# Side-chain changes in a minibinder against a formylmethanofuran dehydrogenase subunit E domain-containing protein

The target is a formylmethanofuran dehydrogenase subunit E domain-containing protein.

Target sequence: MHKELSHEEALFFLNRFHGHIGPYLVLGYRAGLIANRILGDDPFAKRAHTMTGSKTPISCFTDGVQLGSCCTLGKGNITVSDEGEPRVRFELADGSEGIEVCLTDEAKARIATAHDWDGADRLGRQMLTEPEEELFVINHTIPAPADS

Starting minibinder sequence: GRTLLEIFRDYLEEIAGPDLARRGLTAEEVMEEYPVSFEALFGALEEEPDISRKELRRKTSFLAYQLGGDVDEELLARAVEAAVRRFEAER

Backbone model:
């Protein structure tokens, strides 16, 4: 049973791993939580593929995805393609269900307004608690099986 | 006169151009790839003319991070400082 962290606990966890708080990190973390809700919270049952590449700041989304979903480099259940996009696909390991989590155009535009470390930190903290539908677009990528 | 950003473009090419060229980049290409990030920094700097050197360097480090490491942070800082000094002189 995967216990949800309080916001204060989540910020400590994110900051301790990543070294600072920013909007891509937080949104990646929340994308992972979305996957846990839709696909289940078993840390061994999912795979993730992010499209962020490895260049900051967009690559920070991948750190968040790891921390939220438990799809991690160390377990070998996350991969990254060099597309430069803050977007992630999740799949159940048995291939039965998958989702894609993207950011809204509004969320992307808001990230672009962060002008310094303090502004990025402030925006990330705000986005941790904002309504999911204002930040994310979620699409199913493998239709759920028709159950009989 | 020129805007701070226009002055900065010349200094970025002068100071960081050789390093960028070794990576197959130009100052123009970098600035075109990240237009919002550059506009945000230099817009803020035009509104805050008495910014301390420490705070200028801190804002520059953020820009270097936002550029994904395409520009060496020290070279970027030198170009930003040079542009600010020139802009003040042209005012």
């Amino acid at each position: 049973m995967h216990k949800e962290l309080s916001h204060e606990e989540a910020l400590f966890f994110l900051n301790r791993f990543h070294g600072h708080i920013g909007p891509y990190l937080v949104l990646g973390y929340r994308a992972g939580l979305i996957a846990n809700r839709i696909l289940g919270d078993d840390p061994f049952a999912k795979r993730a593929h992010t499209m962020t590449g490895s260049k900051t700041p967009i690559s920070c989304f991948t750190d968040g995805v790891q921390l939220g979903s438990c799809c991690t480099l160390g377990k070998g259940n996350i991969t990254v393609s060099d597309e430069g996009e803050p977007r992630v696909r999740f799949e159940l390991a048995d291939g039965s269900e998958g989702i894609e989590v993207c950011l809204t155009d509004e969320a992307k535009a808001r990230i672009a307004t962060a002008h310094d470390w303090d502004g990025a930190d402030r925006l990330g903290r705000q986005m941790l608690t904002e309504p999911e539908e204002e930040l994310f677009v979620i699409n199913h990528t493998i239709p759920a099986p028709a159950d009989s | 006169g020129r805007t701070l950003l226009e002055i900065f473009r010349d200094y970025l090419e002068e100071i960081a151009g050789p390093d960028l060229a070794r990576r197959g980049l130009t100052a123009e290409e970098v600035m075109e790839e990240y237009p919002v990030s550059f506009e945000a920094l230099f817009g803020a700097l035009e509104e805050e003319p008495d910014i301390s050197r420490k705070e200028l360097r801190r804002k520059t480090s953020f820009l270097a991070y936002q550029l994904g490491g395409d520009v060496d942070e020290e070279l970027l800082a030198r170009a930003v400082e040079a542009a600010v000094r020139r802009f003040e002189a042209e005012r």

All structures and binding effects described here are computed rather than measured, and may be mistaken.

## 1. G68Q

The first step places glutamine at binder Gly68, a loop residue whose backbone hydrogen-bonds to that of target Thr56. With G68Q, modelled binding drops sharply. No reliable bound arrangement emerges, suggesting that the loop needs the small size or backbone freedom of glycine.

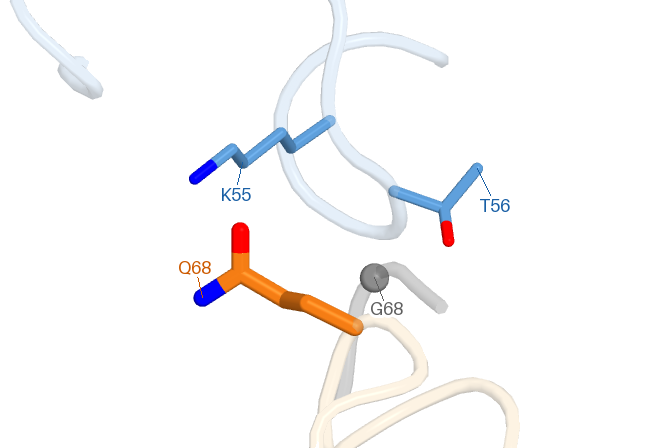
G68Q beside target Lys55 and Thr56, with the old residue in gray, the new side chain in orange and target residues in blue. Only one of the repeated predictions is pictured each time, with dashes for its possible hydrogen bonds; only those that persist from model to model count as bonds in the text.

## 2. F62T

Threonine replaces binder Phe62, whose ring extends from helix 4 against target Ala114, His115, Asp116, Trp117 and Ala120. Following F62T, the binder is predicted to bind far less tightly. Its placement becomes uncertain, probably because a short polar side chain cannot cover the same surface.

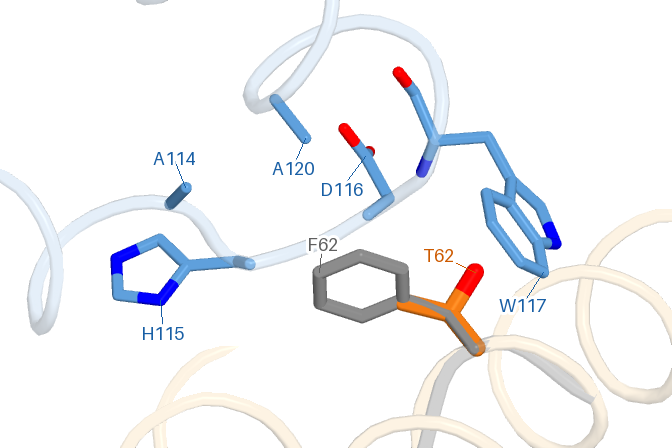
F62T laid onto the parent's pose, with target Ala114, His115, Asp116, Trp117 and Ala120.

## 3. V36M

Binder Val36, in helix 3, only grazes target Ala112 and is lengthened to methionine. The V36M variant is expected to bind about as strongly as the parent sequence, the best design so far. Met36 rests against target Ala112, and binder Ala44 meets target His115, but these contacts apparently add little, and valine stays.

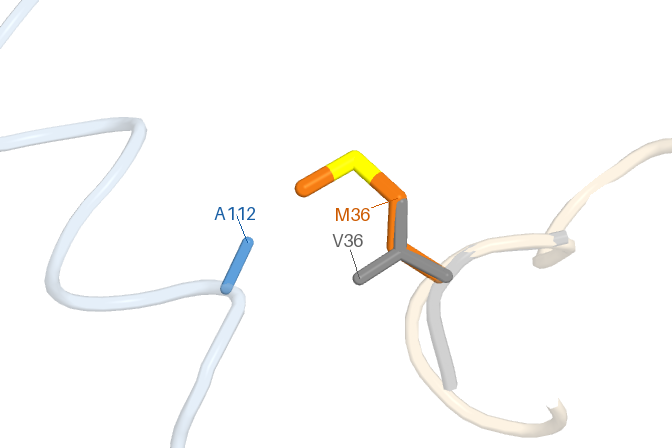
V36M beside target Ala112.

## 4. Y65P

Proline replaces binder Tyr65 in helix 4. The tyrosine lies among target His20, Thr56, Pro57, Cys60 and Trp117, hydrogen-bonding to His20 and, through backbone, to Thr56. Y65P seems to diminish predicted affinity greatly. No dependable complex results: proline removes the ring and probably also distorts the helix, effects that this step cannot separate.

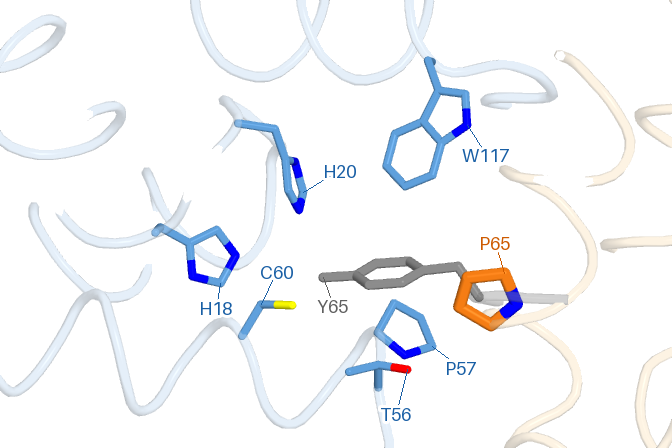
Y65P with target His18, His20, Thr56, Pro57, Cys60 and Trp117.

## 5. S61V

Binder Ser61, which hydrogen-bonds from helix 4 to target Trp117, becomes valine. The computed effect of S61V is unfavorable for binding. Valine makes only glancing contact with the tryptophan, and its lack of a hydrogen-bonding hydroxyl is the likely cause.

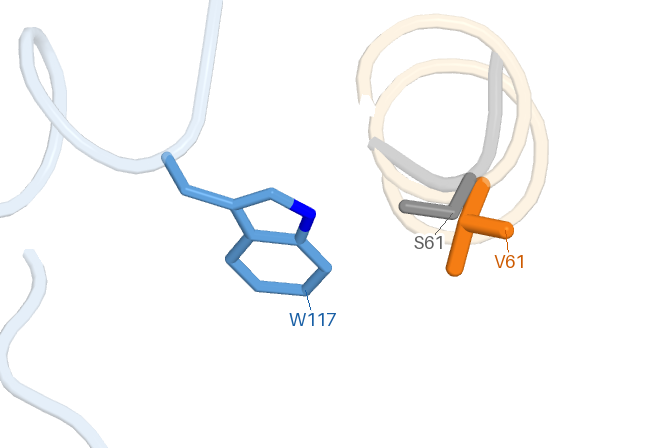
S61V beside target Trp117.

## 6. S61T

The same binder serine, with its hydrogen bond to target Trp117, now becomes threonine. S61T renders the binder neither more nor less potent in the prediction, and is not adopted. Thr61 preserves the bond. Since threonine resembles valine in shape, the comparison points to the hydroxyl as the feature that matters.

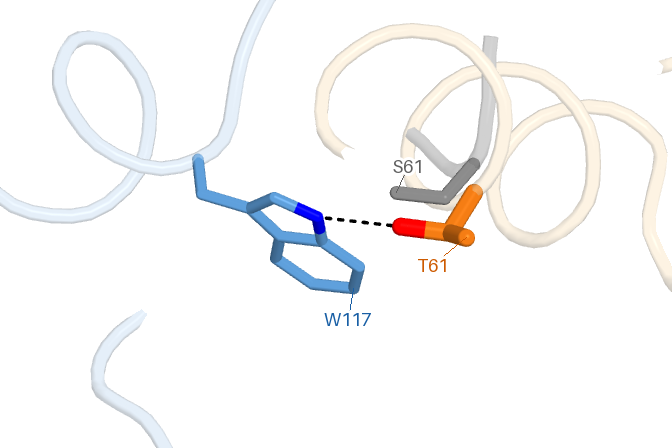
S61T beside target Trp117.

## 7. K59R

Arginine replaces binder Lys59, a helix 4 residue salt-bridged to target Asp116. With K59R, modelled binding holds steady. Arg59 keeps the bridge and also leans against the aspartate, so either positive side chain appears to serve. The parent sequence retains lysine.

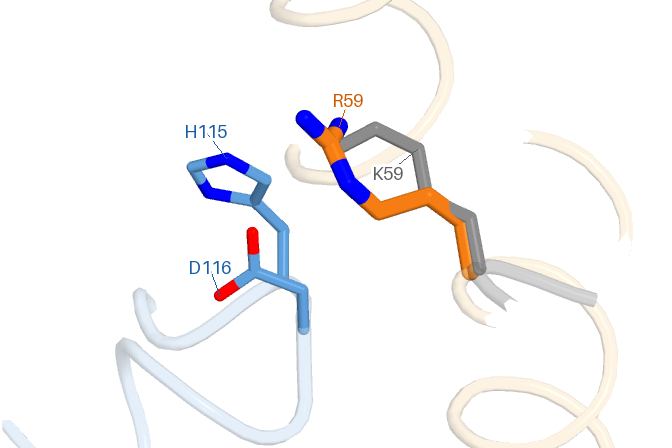
K59R with target His115 and Asp116.

## 8. T60A

Binder Thr60, in helix 4, has no persistent contact with the target and is shortened to alanine. Following T60A, the binder is predicted to bind more tightly, and this variant becomes the parent sequence.

Ala60 likewise makes no lasting contact. Binder Ala44 now meets target His115, but it also does so in the neutral steps 3 and 6, so the contacts do not explain the gain. Alanine favors helices more than threonine does and may steady the one that carries most of the interface.

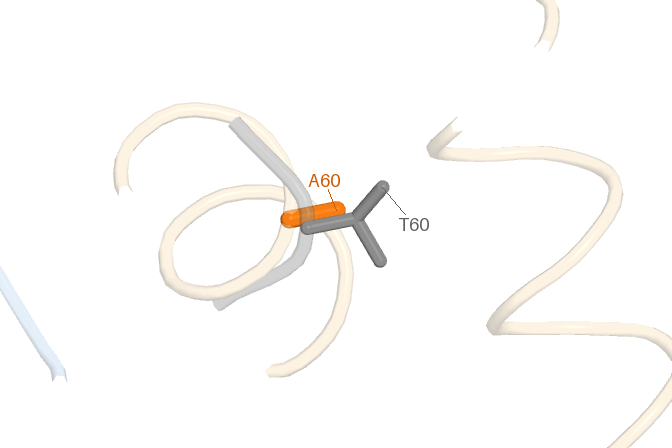
T60A, with no target residue near enough to be drawn.

## 9. F62I

Isoleucine replaces binder Phe62, which covers target residues Ala114 to Trp117 and Ala120. The F62I variant is expected to bind far less strongly than the parent sequence. It cannot be placed on the target with confidence, implying that a hydrophobic but β-branched side chain is no substitute for the flat ring.

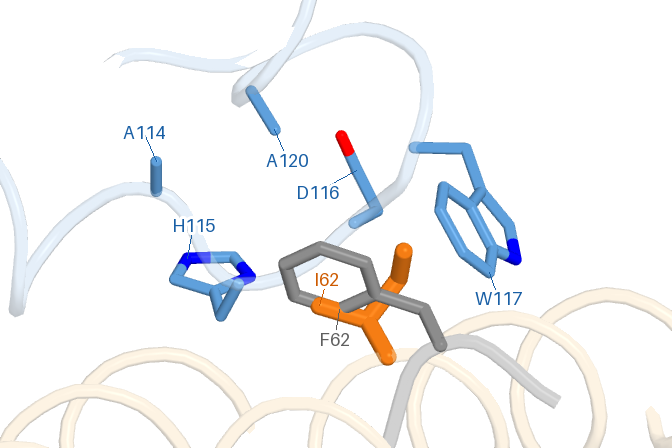
F62I with target Ala114, His115, Asp116, Trp117 and Ala120.

## 10. Y65F

This change removes the hydroxyl of binder Tyr65, which in the current parent hydrogen-bonds to target His18 and His20. Y65F seems to enhance computed affinity, and is carried forward with T60A.

Phe65 loses both histidine bonds but remains nestled among target His20, Thr56, Pro57, Cys60 and Trp117, with the backbone bond to Thr56 intact. A buried hydroxyl must shed its water, and here its hydrogen bonds may not repay that cost.

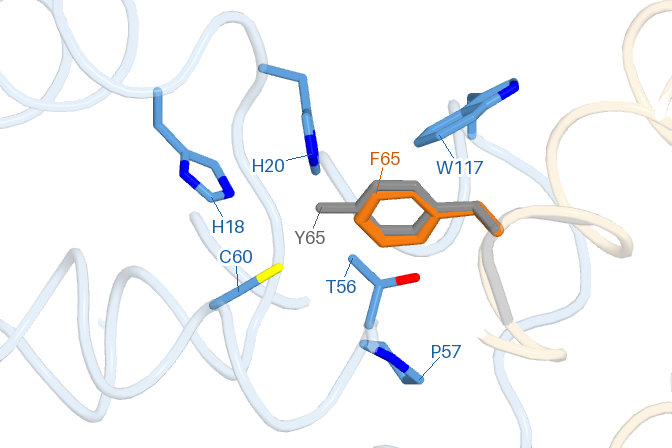
Y65F with target His18, His20, Thr56, Pro57, Cys60 and Trp117.

## 11. F65A

Binder Phe65, seated in that same target pocket, is cut back to alanine. The predicted effect of F65A is strongly unfavorable. Ala65 keeps the backbone bond to target Thr56 and touches Trp117, but no longer reaches His20, Pro57 or Cys60. The unfilled space probably accounts for the loss.

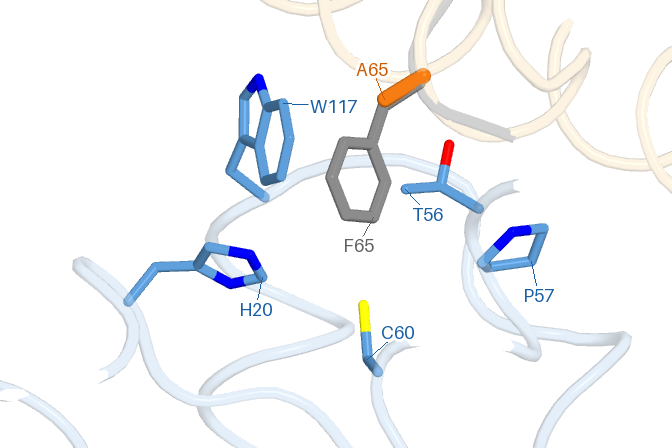
F65A with target His20, Thr56, Pro57, Cys60 and Trp117.

## 12. F65T

Threonine next takes the place of binder Phe65 among target His20, Thr56, Pro57, Cys60 and Trp117. F65T renders the modelled binder far less potent. Thr65 retains the backbone bond and touches only Thr56 and Trp117 on the target. It misses the same residues as alanine, reinforcing the inference that the pocket needs a ring's reach.

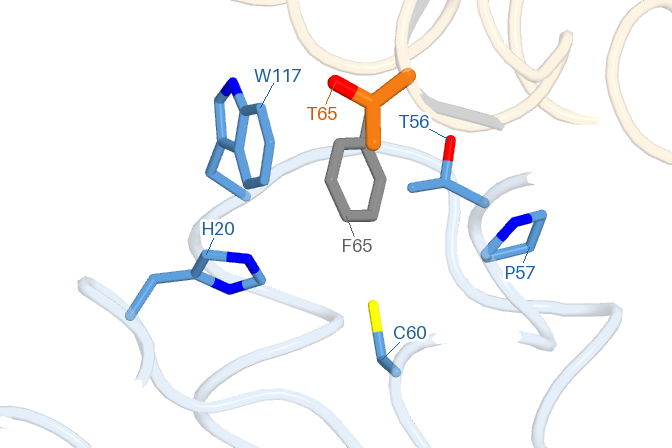
F65T with target His20, Thr56, Pro57, Cys60 and Trp117.

## 13. G68H

Histidine replaces binder Gly68, which is paired backbone to backbone with target Thr56. With G68H, predicted binding falls steeply. His68 lies against target Lys55 and hydrogen-bonds to the Thr56 backbone, but the original pairing is gone. Lys55 also loses its hydrogen bond with binder Tyr34 and its salt bridge with binder Asp70. Together with G68Q, this suggests that a sizeable side chain disturbs the loop's close fit.

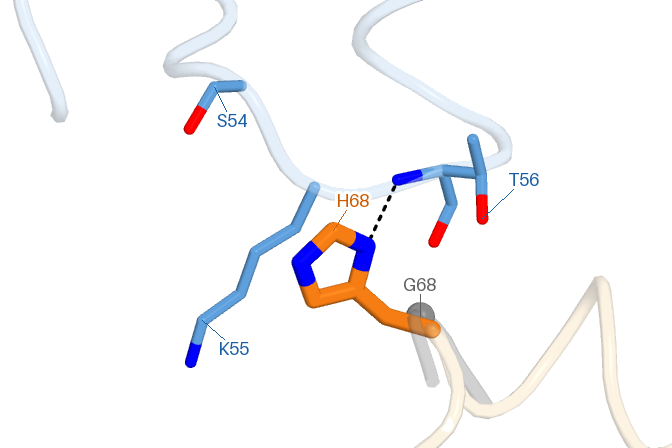
G68H with target Ser54, Lys55 and Thr56.

## 14. F62I

Isoleucine again replaces binder Phe62, now in the T60A/Y65F parent, where the ring still covers target Ala114 to Trp117 and Ala120. Following F62I, the binder is expected to bind far less tightly. Once more no trustworthy complex emerges, so Y65F apparently cannot compensate for losing this ring.

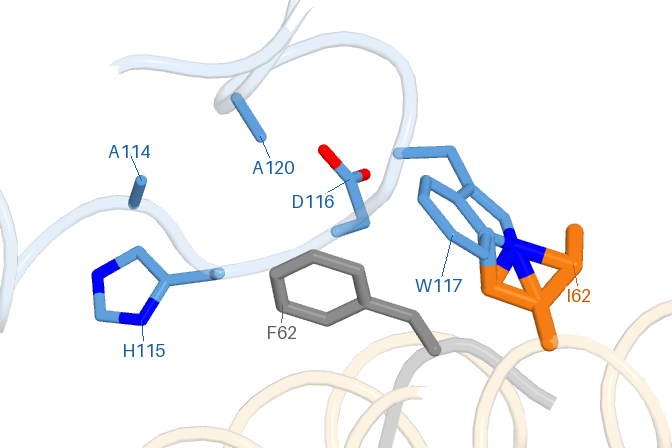
F62I with target Ala114, His115, Asp116, Trp117 and Ala120.

## 15. F62M

Binder Phe62, on the same target patch, becomes methionine. The F62M variant is predicted to bind less strongly, though the penalty is milder than with threonine or isoleucine.

Met62 holds target His115, Asp116 and Trp117 but gives up Ala114 and Ala120. Binder Gln66 trades its contact with target Pro57 for a hydrogen bond to the Ala114 backbone, and binder Glu55 no longer lies near the like charge of target Asp116. A long, flexible side chain seems to reproduce only part of the ring's coverage.

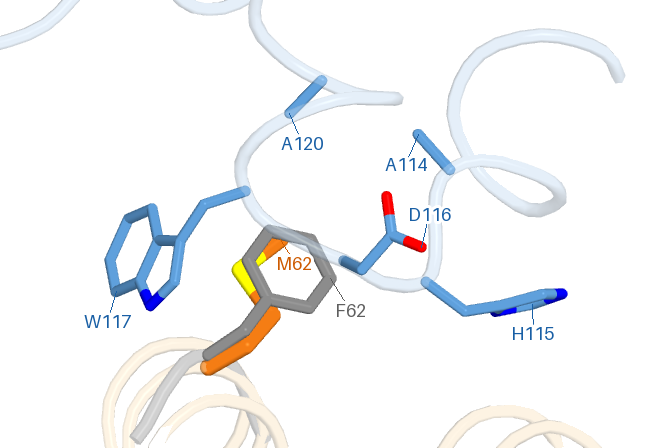
F62M with target Ala114, His115, Asp116, Trp117 and Ala120.

## 16. L41F

Binder Leu41, in helix 3, just brushes target His115 and is enlarged to phenylalanine. L41F seems to enhance modelled affinity, and is retained.

Phe41 itself remains in only marginal contact with that histidine. Elsewhere, binder Ala40 settles against target Thr113, and binder Glu48 replaces Glu55 as the like charge near target Asp116. The larger side chain may adjust how the helices sit, but the contacts offer no clear explanation.

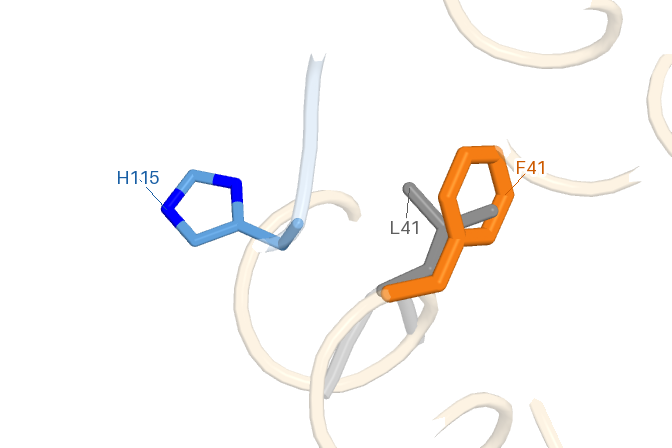
L41F beside target His115.

## The resulting design and the target's preferences

The best design overall is L41F/T60A/Y65F. It is predicted to bind far better than the starting sequence, with a confidently modelled interface.

Final sequence: GRTLLEIFRDYLEEIAGPDLARRGLTAEEVMEEYPVSFEAFFGALEEEPDISRKELRRKASFLAFQLGGDVDEELLARAVEAAVRRFEAER

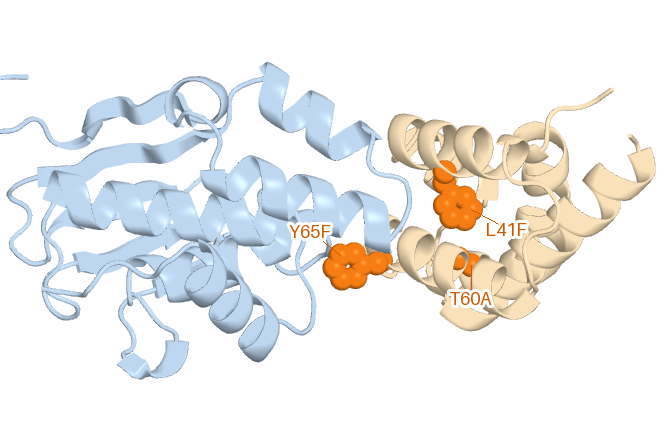
The final complex, with the target in pale blue, the binder in pale orange and side chains that differ from the start as orange spheres.

The predictions favor two aromatic anchors on binder helix 4. Phe62 covers the target surface around His115 and Trp117, while Phe65 fills the pocket lined by target His20, Pro57 and Cys60, where phenylalanine is preferred to tyrosine. In the following binder loop, they favor glycine at 68, whose backbone pairs with target Thr56.

Around these anchors, binder position 61 does best with a hydroxyl, from serine or threonine, directed at target Trp117. Position 59 accepts lysine or arginine opposite target Asp116. Salt bridges from binder Arg58 to target Asp118, and from binder Glu33 and Asp70 to target Lys55, are modelled but not tested individually. Binder Ala60 and Phe41 are favored despite little direct contact, whereas methionine at 36 brings no advantage.

On these predictions, the binder changes to avoid are non-aromatic replacements at 62, small residues or proline at 65, loss of the hydroxyl at 61, and bulky side chains at 68.